A nanobody against a DNA packaging protein from Eubacteriales

The starting design is a 125-residue nanobody (VHH) that sits against helices and loops of a DNA packaging protein from Eubacteriales, using all three of its CDR loops. None of these designs has been made or tested; structures and binding outcomes alike are computed.

Target sequence, which may be one domain of the protein: MIITLEEAKNLLRVDFEEDNGLIQTLINTIPQYLENKTGRPWDTDVINPLVKTLAGFLLKSWYDGSTPQLEKTIENIIATLTPMAR

Starting design: DVQLVESGGGLVQPGGSLRLSCAASGRTVIPPVMGWFRQAPGKAREFVVAIQGRSRKYDAVSLEGRFTISRDNAKNTVYLQINSLRPEDTAVYYCASSNTVIEAGEDFEGAADYWGQGTLVTVSS

The predicted pose of the binder on its target:
Amino acid sequence: MIITLEEAKNLLRVDFEEDNGLIQTLINTIPQYLENKTGRPWDTDVINPLVKTLAGFLLKSWYDGSTPQLEKTIENIIATLTPMAR
Amino acid sequence: DVQLVESGGGLVQPGGSLRLSCAASGRTVIPPVMGWFRQAPGKAREFVVAIQGRSRKYDAVSLEGRFTISRDNAKNTVYLQINSLRPEDTAVYYCASSNTVIEAGEDFEGAADYWGQGTLVTVSS
């Protein structure tokens, strides 16, 4: 588990419950998204702190919309993770 | 599976407005992406607008912002507000959803997993 619903809601500053289903759906997308981008799974071992940070940025981007700066940050972190994939 | 049911189509005059609805039903989870496509007679289906998450929106540039999507997650429903209607907007409008997010450089049509049956919008001249 890269990020829990409670962690995600705290990061997104969501204090209501009506979006819990949507947020959980986005959380469930993260593992396959990262595997597709980097060529390995990131949810089968101890969670890399950079991966958890990236998950937070992905959720912000997917849930509330993004900015050019956020998209660049996401791209840079993915680029950092890719050489670490074996 | 997710079932999508569109409603709200009909006959409108040029310059008018119309609001379409798409109710999603099925197993459990609100789809991360929902959106709208349209197909005019004799033309290929084309992307109109999509929403990802709560408020991340994607519009077809050629539609000049006349098409606005919104969603109500409590009802698992998306809406398409069509303003300043033109005769070329006459088409069957389809709701679609995806179990995954839209990737950079990817269009929603390639990611859509479920499609509704469509609702006809006719704009008379």
């Amino acid at each position: 588990m890269i990020i829990t619903l409670e962690e995600a809601k705290n990061l997104l500053r969501v204090d209501f419950e009506e979006d819990n289903g949507l947020i959980q759906t986005l959380i469930n997308t993260i593992p396959q998204y990262l595997e597709n981008k980097t060529g390995r799974p990131w949810d089968t071992d101890v969670i890399n702190p950079l991966v958890k940070t990236l998950a937070g940025f992905l959720l912000k981007s997917w849930y509330d919309g993004s900015t050019p700066q956020l998209e660049k940050t996401i791209e840079n972190i993915i680029a950092t993770l890719t050489p670490m994939a074996r | 599976d997710v079932q999508l049911v569109e409603s709200g189509g009909g006959l409108v005059q040029p310059g008018g407005s119309l609001r379409l609805s798409c109710a999603a039903s099925g197993r459990t989870v609100i789809p991360p992406v929902m959106g709208w496509f349209r197909q005019a007679p004799g033309k290929a289906r084309e992307f109109v607008v999509a929403i990802q998450g709560r408020s991340r929106k994607y519009d077809a540039v050629s539609l000049e912002g006349r098409f606005t999507i919104s969603r109500d997650n409590a009802k698992n429903t998306v809406y398409l507000q069509i303003n300043s209607l033109r005769p070329e907007d006459t088409a069957v409008y389809y709701c679609a959803s995806s179990n995954t997010v839209i990737e950079a450089g990817e269009d929603f049509e390639g990611a859509a997993d479920y499609w509704g049956q469509g609702t006809l919008v006719t704009v008379s001249s």

Numbering runs sequentially along each chain and follows no antibody scheme. In the binder's CDR1, V29, I30 and P32 lie against target L22 and T25. In CDR2, Q52, R54, S55 and R56 meet the target stretch from S61 to G65, with R56 also reaching target E71. In CDR3, V101 rests on target T29, Y33 and W62, while E103 contacts target Y33 and K37. Framework residue N73 hydrogen-bonds to target D19.

1. The first candidate carries V29R in CDR1, where the valine rests against target T25. The interface is predicted to become neither stronger nor weaker. The arginine only grazes T25, which suggests that the valine's packing contributes little. The starting sequence remains the working design.

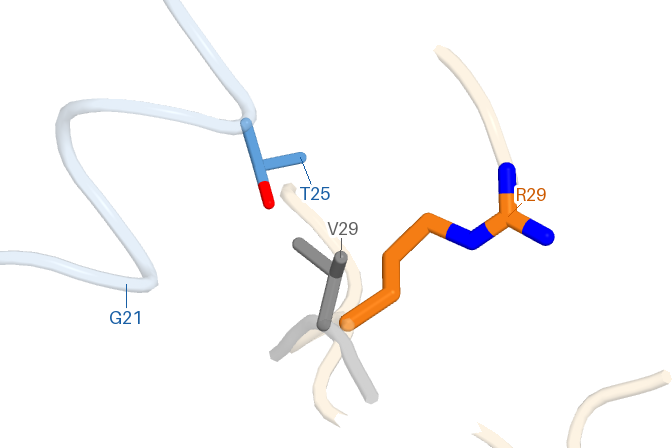
Close-up of V29R with target G21 and T25, showing the old side chain in gray, the new one in orange and target residues in blue. Only one of the repeated predictions is pictured each time, with dashes for its possible hydrogen bonds; only those that persist from model to model count as bonds in the text.

2. S55R replaces a CDR2 serine that has a backbone-to-backbone hydrogen bond with target Y63 and another hydrogen bond to the backbone of target D64. Against the working design, the candidate is predicted to be a better binder. R55 keeps the Y63 bond, lies against D64 and forms a salt bridge with it, while binder R54 gives up its own bridge to D64. A long, positive side chain here probably suits the acidic residue by supplying both packing and charge pairing. S55R is carried forward.

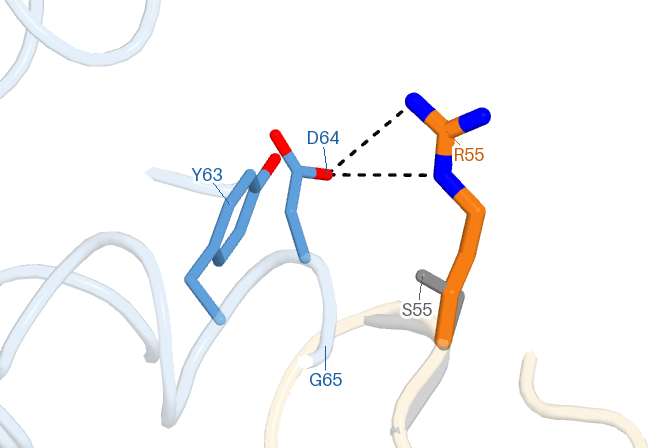
S55R with target Y63, D64 and G65.

3. E103D and A104K are made together in CDR3. E103 lies against target Y33 and forms a salt bridge with target K37, while A104 only brushes target E71. The model expects binding to rise sharply. D103 keeps both contacts and adds a hydrogen bond to Y33, whereas K104 finds no lasting partner. Elsewhere, binder R56 gains packing against target W62, and binder I30, N73 and V101 lose it against target G21, L22 and T29, respectively. The shorter acid may place its carboxylate better between Y33 and K37, but neither replacement is tried alone, so the credit cannot be assigned. Both enter the working design.

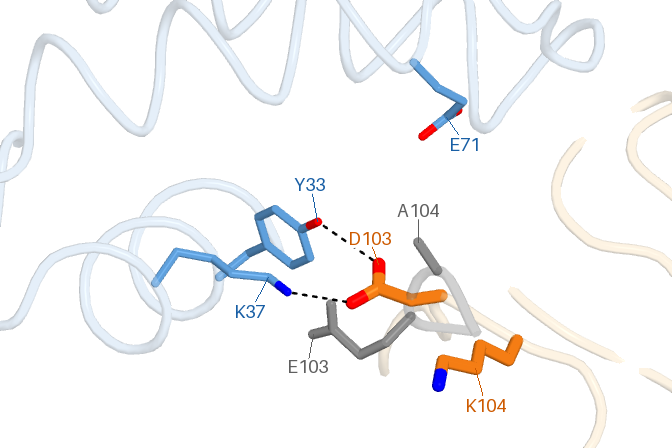
E103D and A104K with target Y33, K37 and E71.

4. Q52L changes a CDR2 glutamine that sits against target W62. The variant shows better predicted binding. Leucine contacts the same tryptophan, and binder I30 regains its contact with target G21. A nonpolar side chain plausibly matches the indole ring better than an amide, which is costly to remove from water. Q52L is retained.

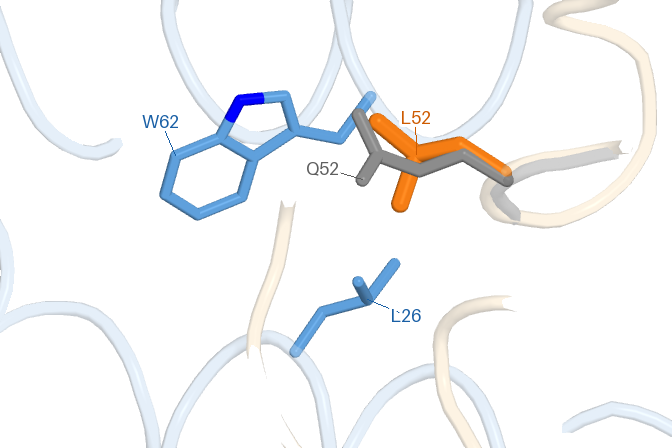
Q52L with target L26 and W62.

5. L52E puts a glutamate in place of that leucine on target W62. The interface is predicted to become much weaker. No reliable bound arrangement emerges, so the new contacts are unknown. The likely cost is burying a negative charge against a nonpolar surface. The working design keeps L52.

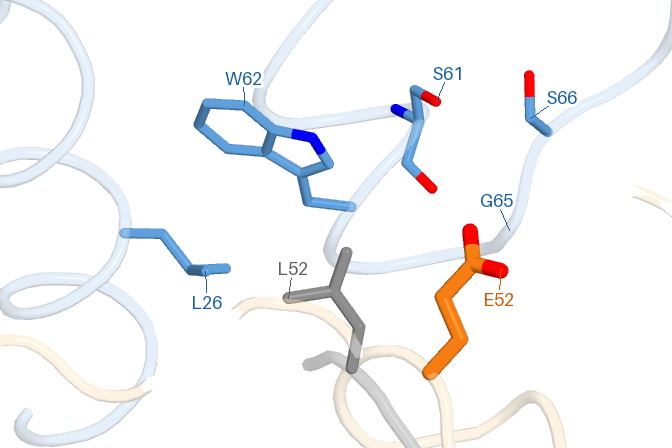
L52E with target L26, S61, W62, G65 and S66.

6. R54L and R56T replace two CDR2 arginines. In the working design, R54 forms a salt bridge with target D19 and meets target Y63 through packing and a backbone hydrogen bond. R56 hydrogen-bonds to target S61, lies against W62 and G65, and pairs with E71. The candidate is predicted to be a far poorer binder. L54 still touches Y63, but its backbone bond shifts to W62, and T56 holds only a hydrogen bond to the S61 backbone. Losing both salt bridges probably outweighs the packing gained by binder N73, V101 and D103, although this candidate cannot separate the two replacements. Neither is kept.

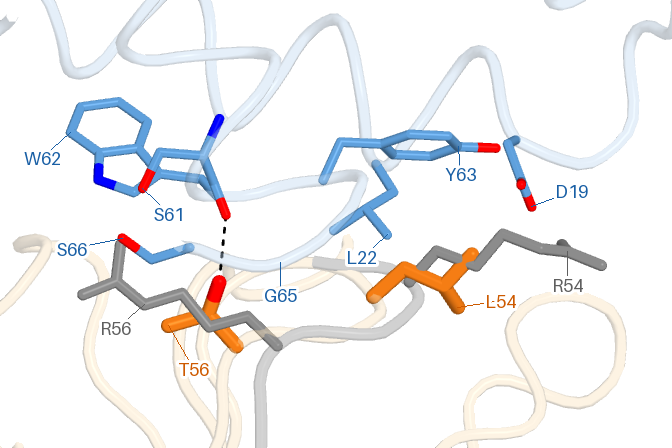
R54L and R56T with target residues including D19, S61, W62, Y63 and G65.

7. D107E lengthens an acidic CDR3 residue that has no persistent contact with the target. The model expects binding to hold. E107 likewise makes none, which probably explains the result, despite some shifts in packing at binder I30, V101 and D103. The working design keeps D107.

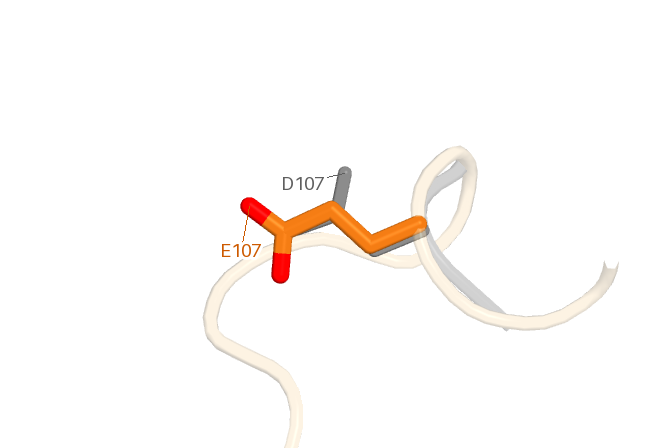
D107E, with no target residue near enough to be drawn.

8. R54K exchanges the CDR2 arginine that pairs with target D19 and lies along target Y63. The variant shows essentially unchanged predicted binding. Lysine reproduces the salt bridge, the packing and the backbone hydrogen bond, and binder V101 picks up target T29. Either long, positive side chain appears to serve here. R54 stays.

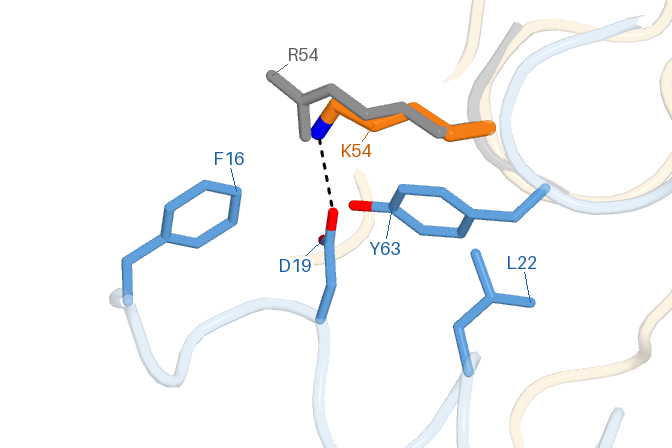
R54K with target F16, D19, L22 and Y63.

9. R54V places a short, branched side chain at the same site beside target D19 and Y63. The modelled interface becomes much weaker. Valine preserves both interactions with Y63 but cannot pair with D19, and binder I30 loses its contact with target G21. Taken with the lysine result, this points to the D19 salt bridge as a major contribution of position 54. The replacement is dropped.

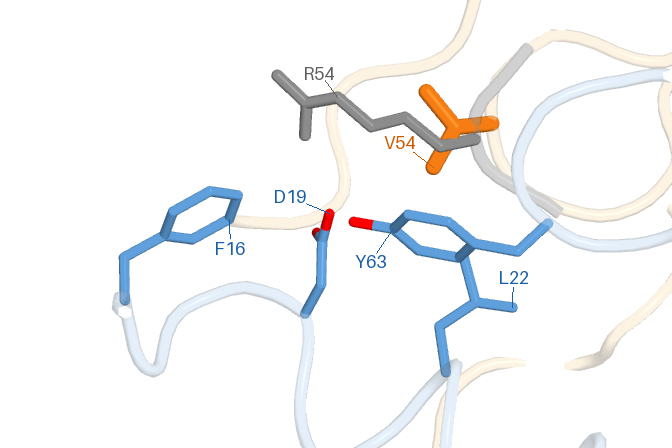
R54V with target F16, D19, L22 and Y63.

10. G53I adds a side chain to a CDR2 glycine that lightly touches target L22, L26, W62 and Y63. The candidate is predicted to be a far poorer binder than the working design, and the model cannot place it on the target with any certainty. Although these neighbours are largely hydrophobic, there is probably no room for isoleucine among them. The loop may also need backbone angles that favor glycine. G53 is kept.

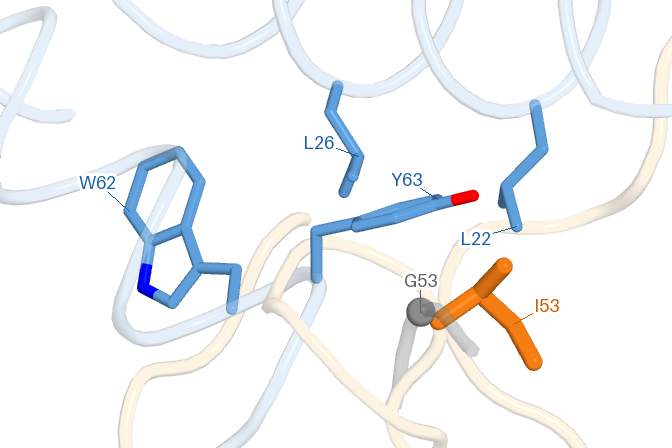
G53I laid onto the working design's pose, with target L22, L26, W62 and Y63.

11. I30F alters a CDR1 residue that rests on target G21 and L22 and hydrogen-bonds through its backbone to target T25. Binding is expected to hold. Phenylalanine makes the same contacts, suggesting that this helix surface accepts a larger group without rewarding it. The working design is unchanged.

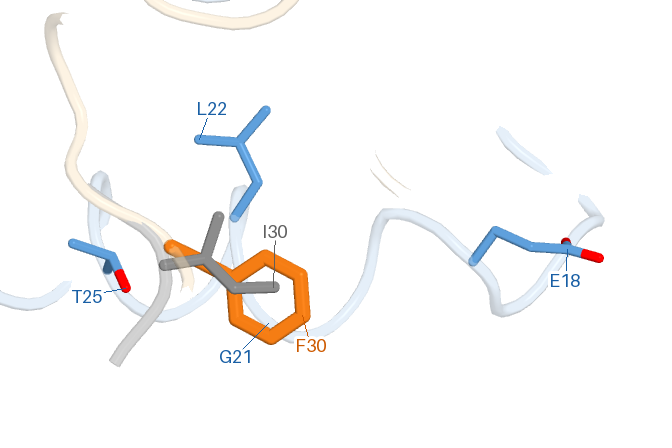
I30F with target E18, G21, L22 and T25.

12. R55E reverses the charge of the CDR2 residue that pairs with target D64 and bonds to the backbone of target Y63. The variant shows poorer predicted binding. E55 keeps the backbone bond and still lies against D64, but the salt bridge is gone. Two neighbouring carboxylates probably repel, and a contact gained between binder V101 and target T29 does not appear to compensate. R55 stays.

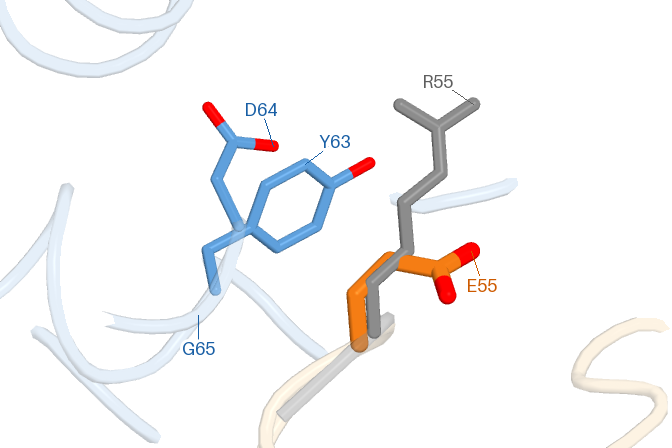
R55E with target Y63, D64 and G65.

13. G53R and R55K are combined in CDR2, changing the glycine near target L22, L26, W62 and Y63 and the arginine paired with target D64. The interface is predicted to become much weaker, and no dependable pose is found. Because R55K preserves the charge and G53I fares similarly on its own, crowding at position 53 is the likelier cause, though neither replacement is isolated. Both are discarded.

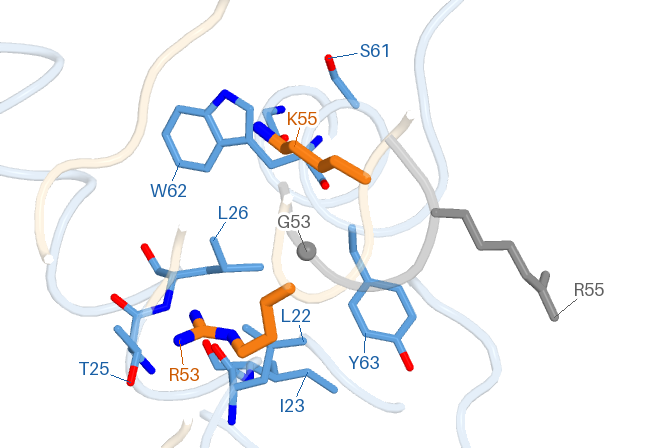
G53R and R55K laid onto the working design's pose, with target residues including L22, L26, W62 and Y63.

14. R56L replaces the CDR2 arginine that contacts target S61, W62, G65 and E71. The candidate is predicted to be a poorer binder. Leucine rests against S61 and W62 but offers neither the hydrogen bond nor the E71 salt bridge. Its neighbours also change: the backbone bond of binder R54 moves from target Y63 to W62, and binder R55 loses its bridge to target D64. Binder P32 and N73 gain some packing. R56 thus seems to help position the loop as well as making polar contacts of its own, and it is kept.

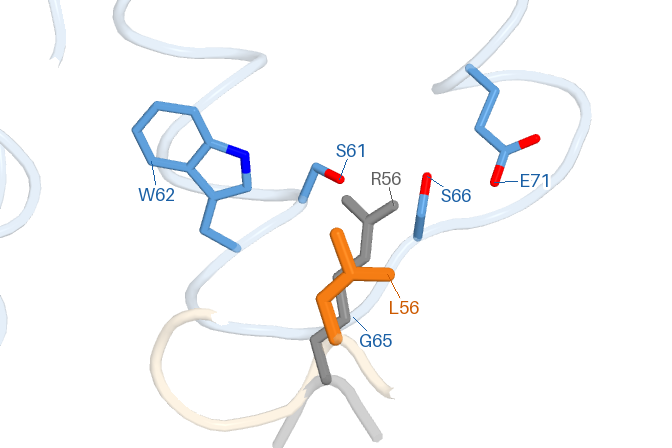
R56L with target S61, W62, G65, S66 and E71.

15. I30Y returns to the CDR1 isoleucine that contacts target G21, L22 and T25. The model expects binding to stay about level. Tyrosine preserves the packing and the backbone hydrogen bond, and its hydroxyl gains no partner on the target. As with phenylalanine, the ring apparently adds little, and I30 remains.

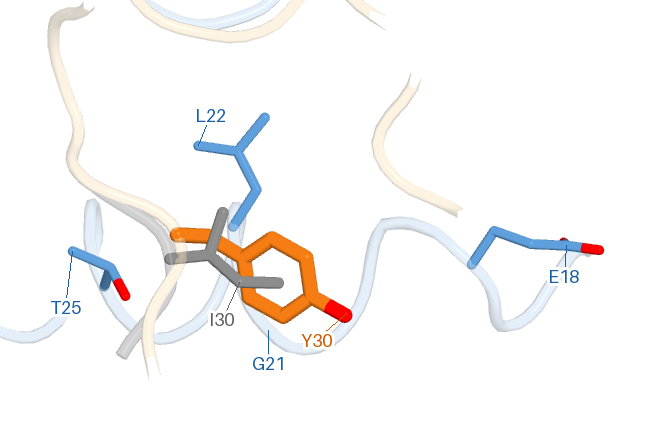
I30Y with target E18, G21, L22 and T25.

16. P32V replaces a CDR1 proline that sits against target T25. The variant shows about the same predicted binding. Valine reaches target L26 as well as T25, but binder I30 loses its backbone hydrogen bond to T25. The gain and the loss may cancel. The working design keeps P32.

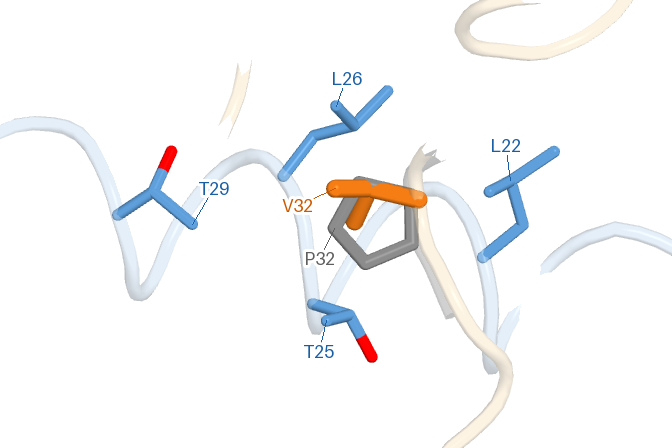
P32V with target L22, T25, L26 and T29.

17. L52W puts a large aromatic group in place of the CDR2 leucine on target W62. The interface is predicted to become much weaker. The model settles on no trustworthy pose, so there are no contacts to explain the result. Tryptophan is probably too bulky for the space that leucine fills, and the replacement is not adopted.

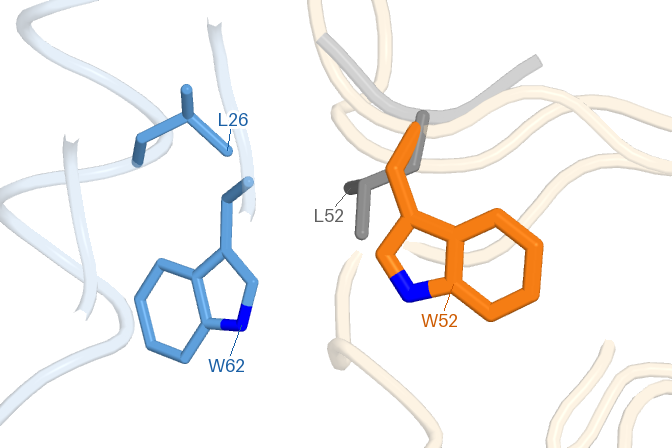
L52W with target L26 and W62.

The best design overall is candidate 4, which carries Q52L, S55R, E103D and A104K. It is predicted to bind far better than the starting design, and its interface is modelled with confidence.

Final design: DVQLVESGGGLVQPGGSLRLSCAASGRTVIPPVMGWFRQAPGKAREFVVAILGRRRKYDAVSLEGRFTISRDNAKNTVYLQINSLRPEDTAVYYCASSNTVIDKGEDFEGAADYWGQGTLVTVSS

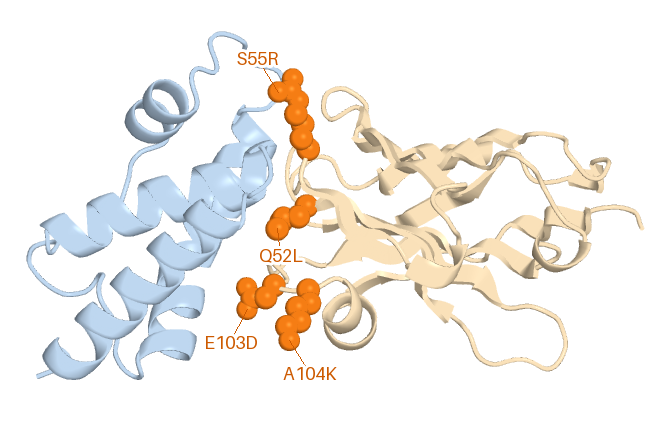
The whole final complex, with the target in pale blue, the binder in pale orange and the side chains that differ from the start as orange spheres.

Against this target, the predictions favor a closely fitted CDR2 with long, positive side chains at binder positions 54, 55 and 56, paired with target D19, D64 and E71, respectively. Arginine suits all three, and lysine does about as well at 54. Backbone hydrogen bonds from 54 and 55 to target Y63 accompany these pairs but do not appear to substitute for them. Beside target W62, the favored residues are a medium-sized nonpolar leucine at binder position 52 and glycine at 53.

In CDR3, the predictions favor D103 and K104 as a pair, with the aspartate engaging target Y33 and K37. Binder V101 on target Y33 and W62, and framework N73 and A74 on target D19 and E18, also form part of the interface, though no candidate varies them. CDR1 covers target G21, L22 and T25 and tolerates each replacement tried, including aromatic rings at 30, without a predicted gain. The changes to avoid are an acid or a very bulky ring at 52, a large side chain at 53, and loss or reversal of positive charge at 54 through 56.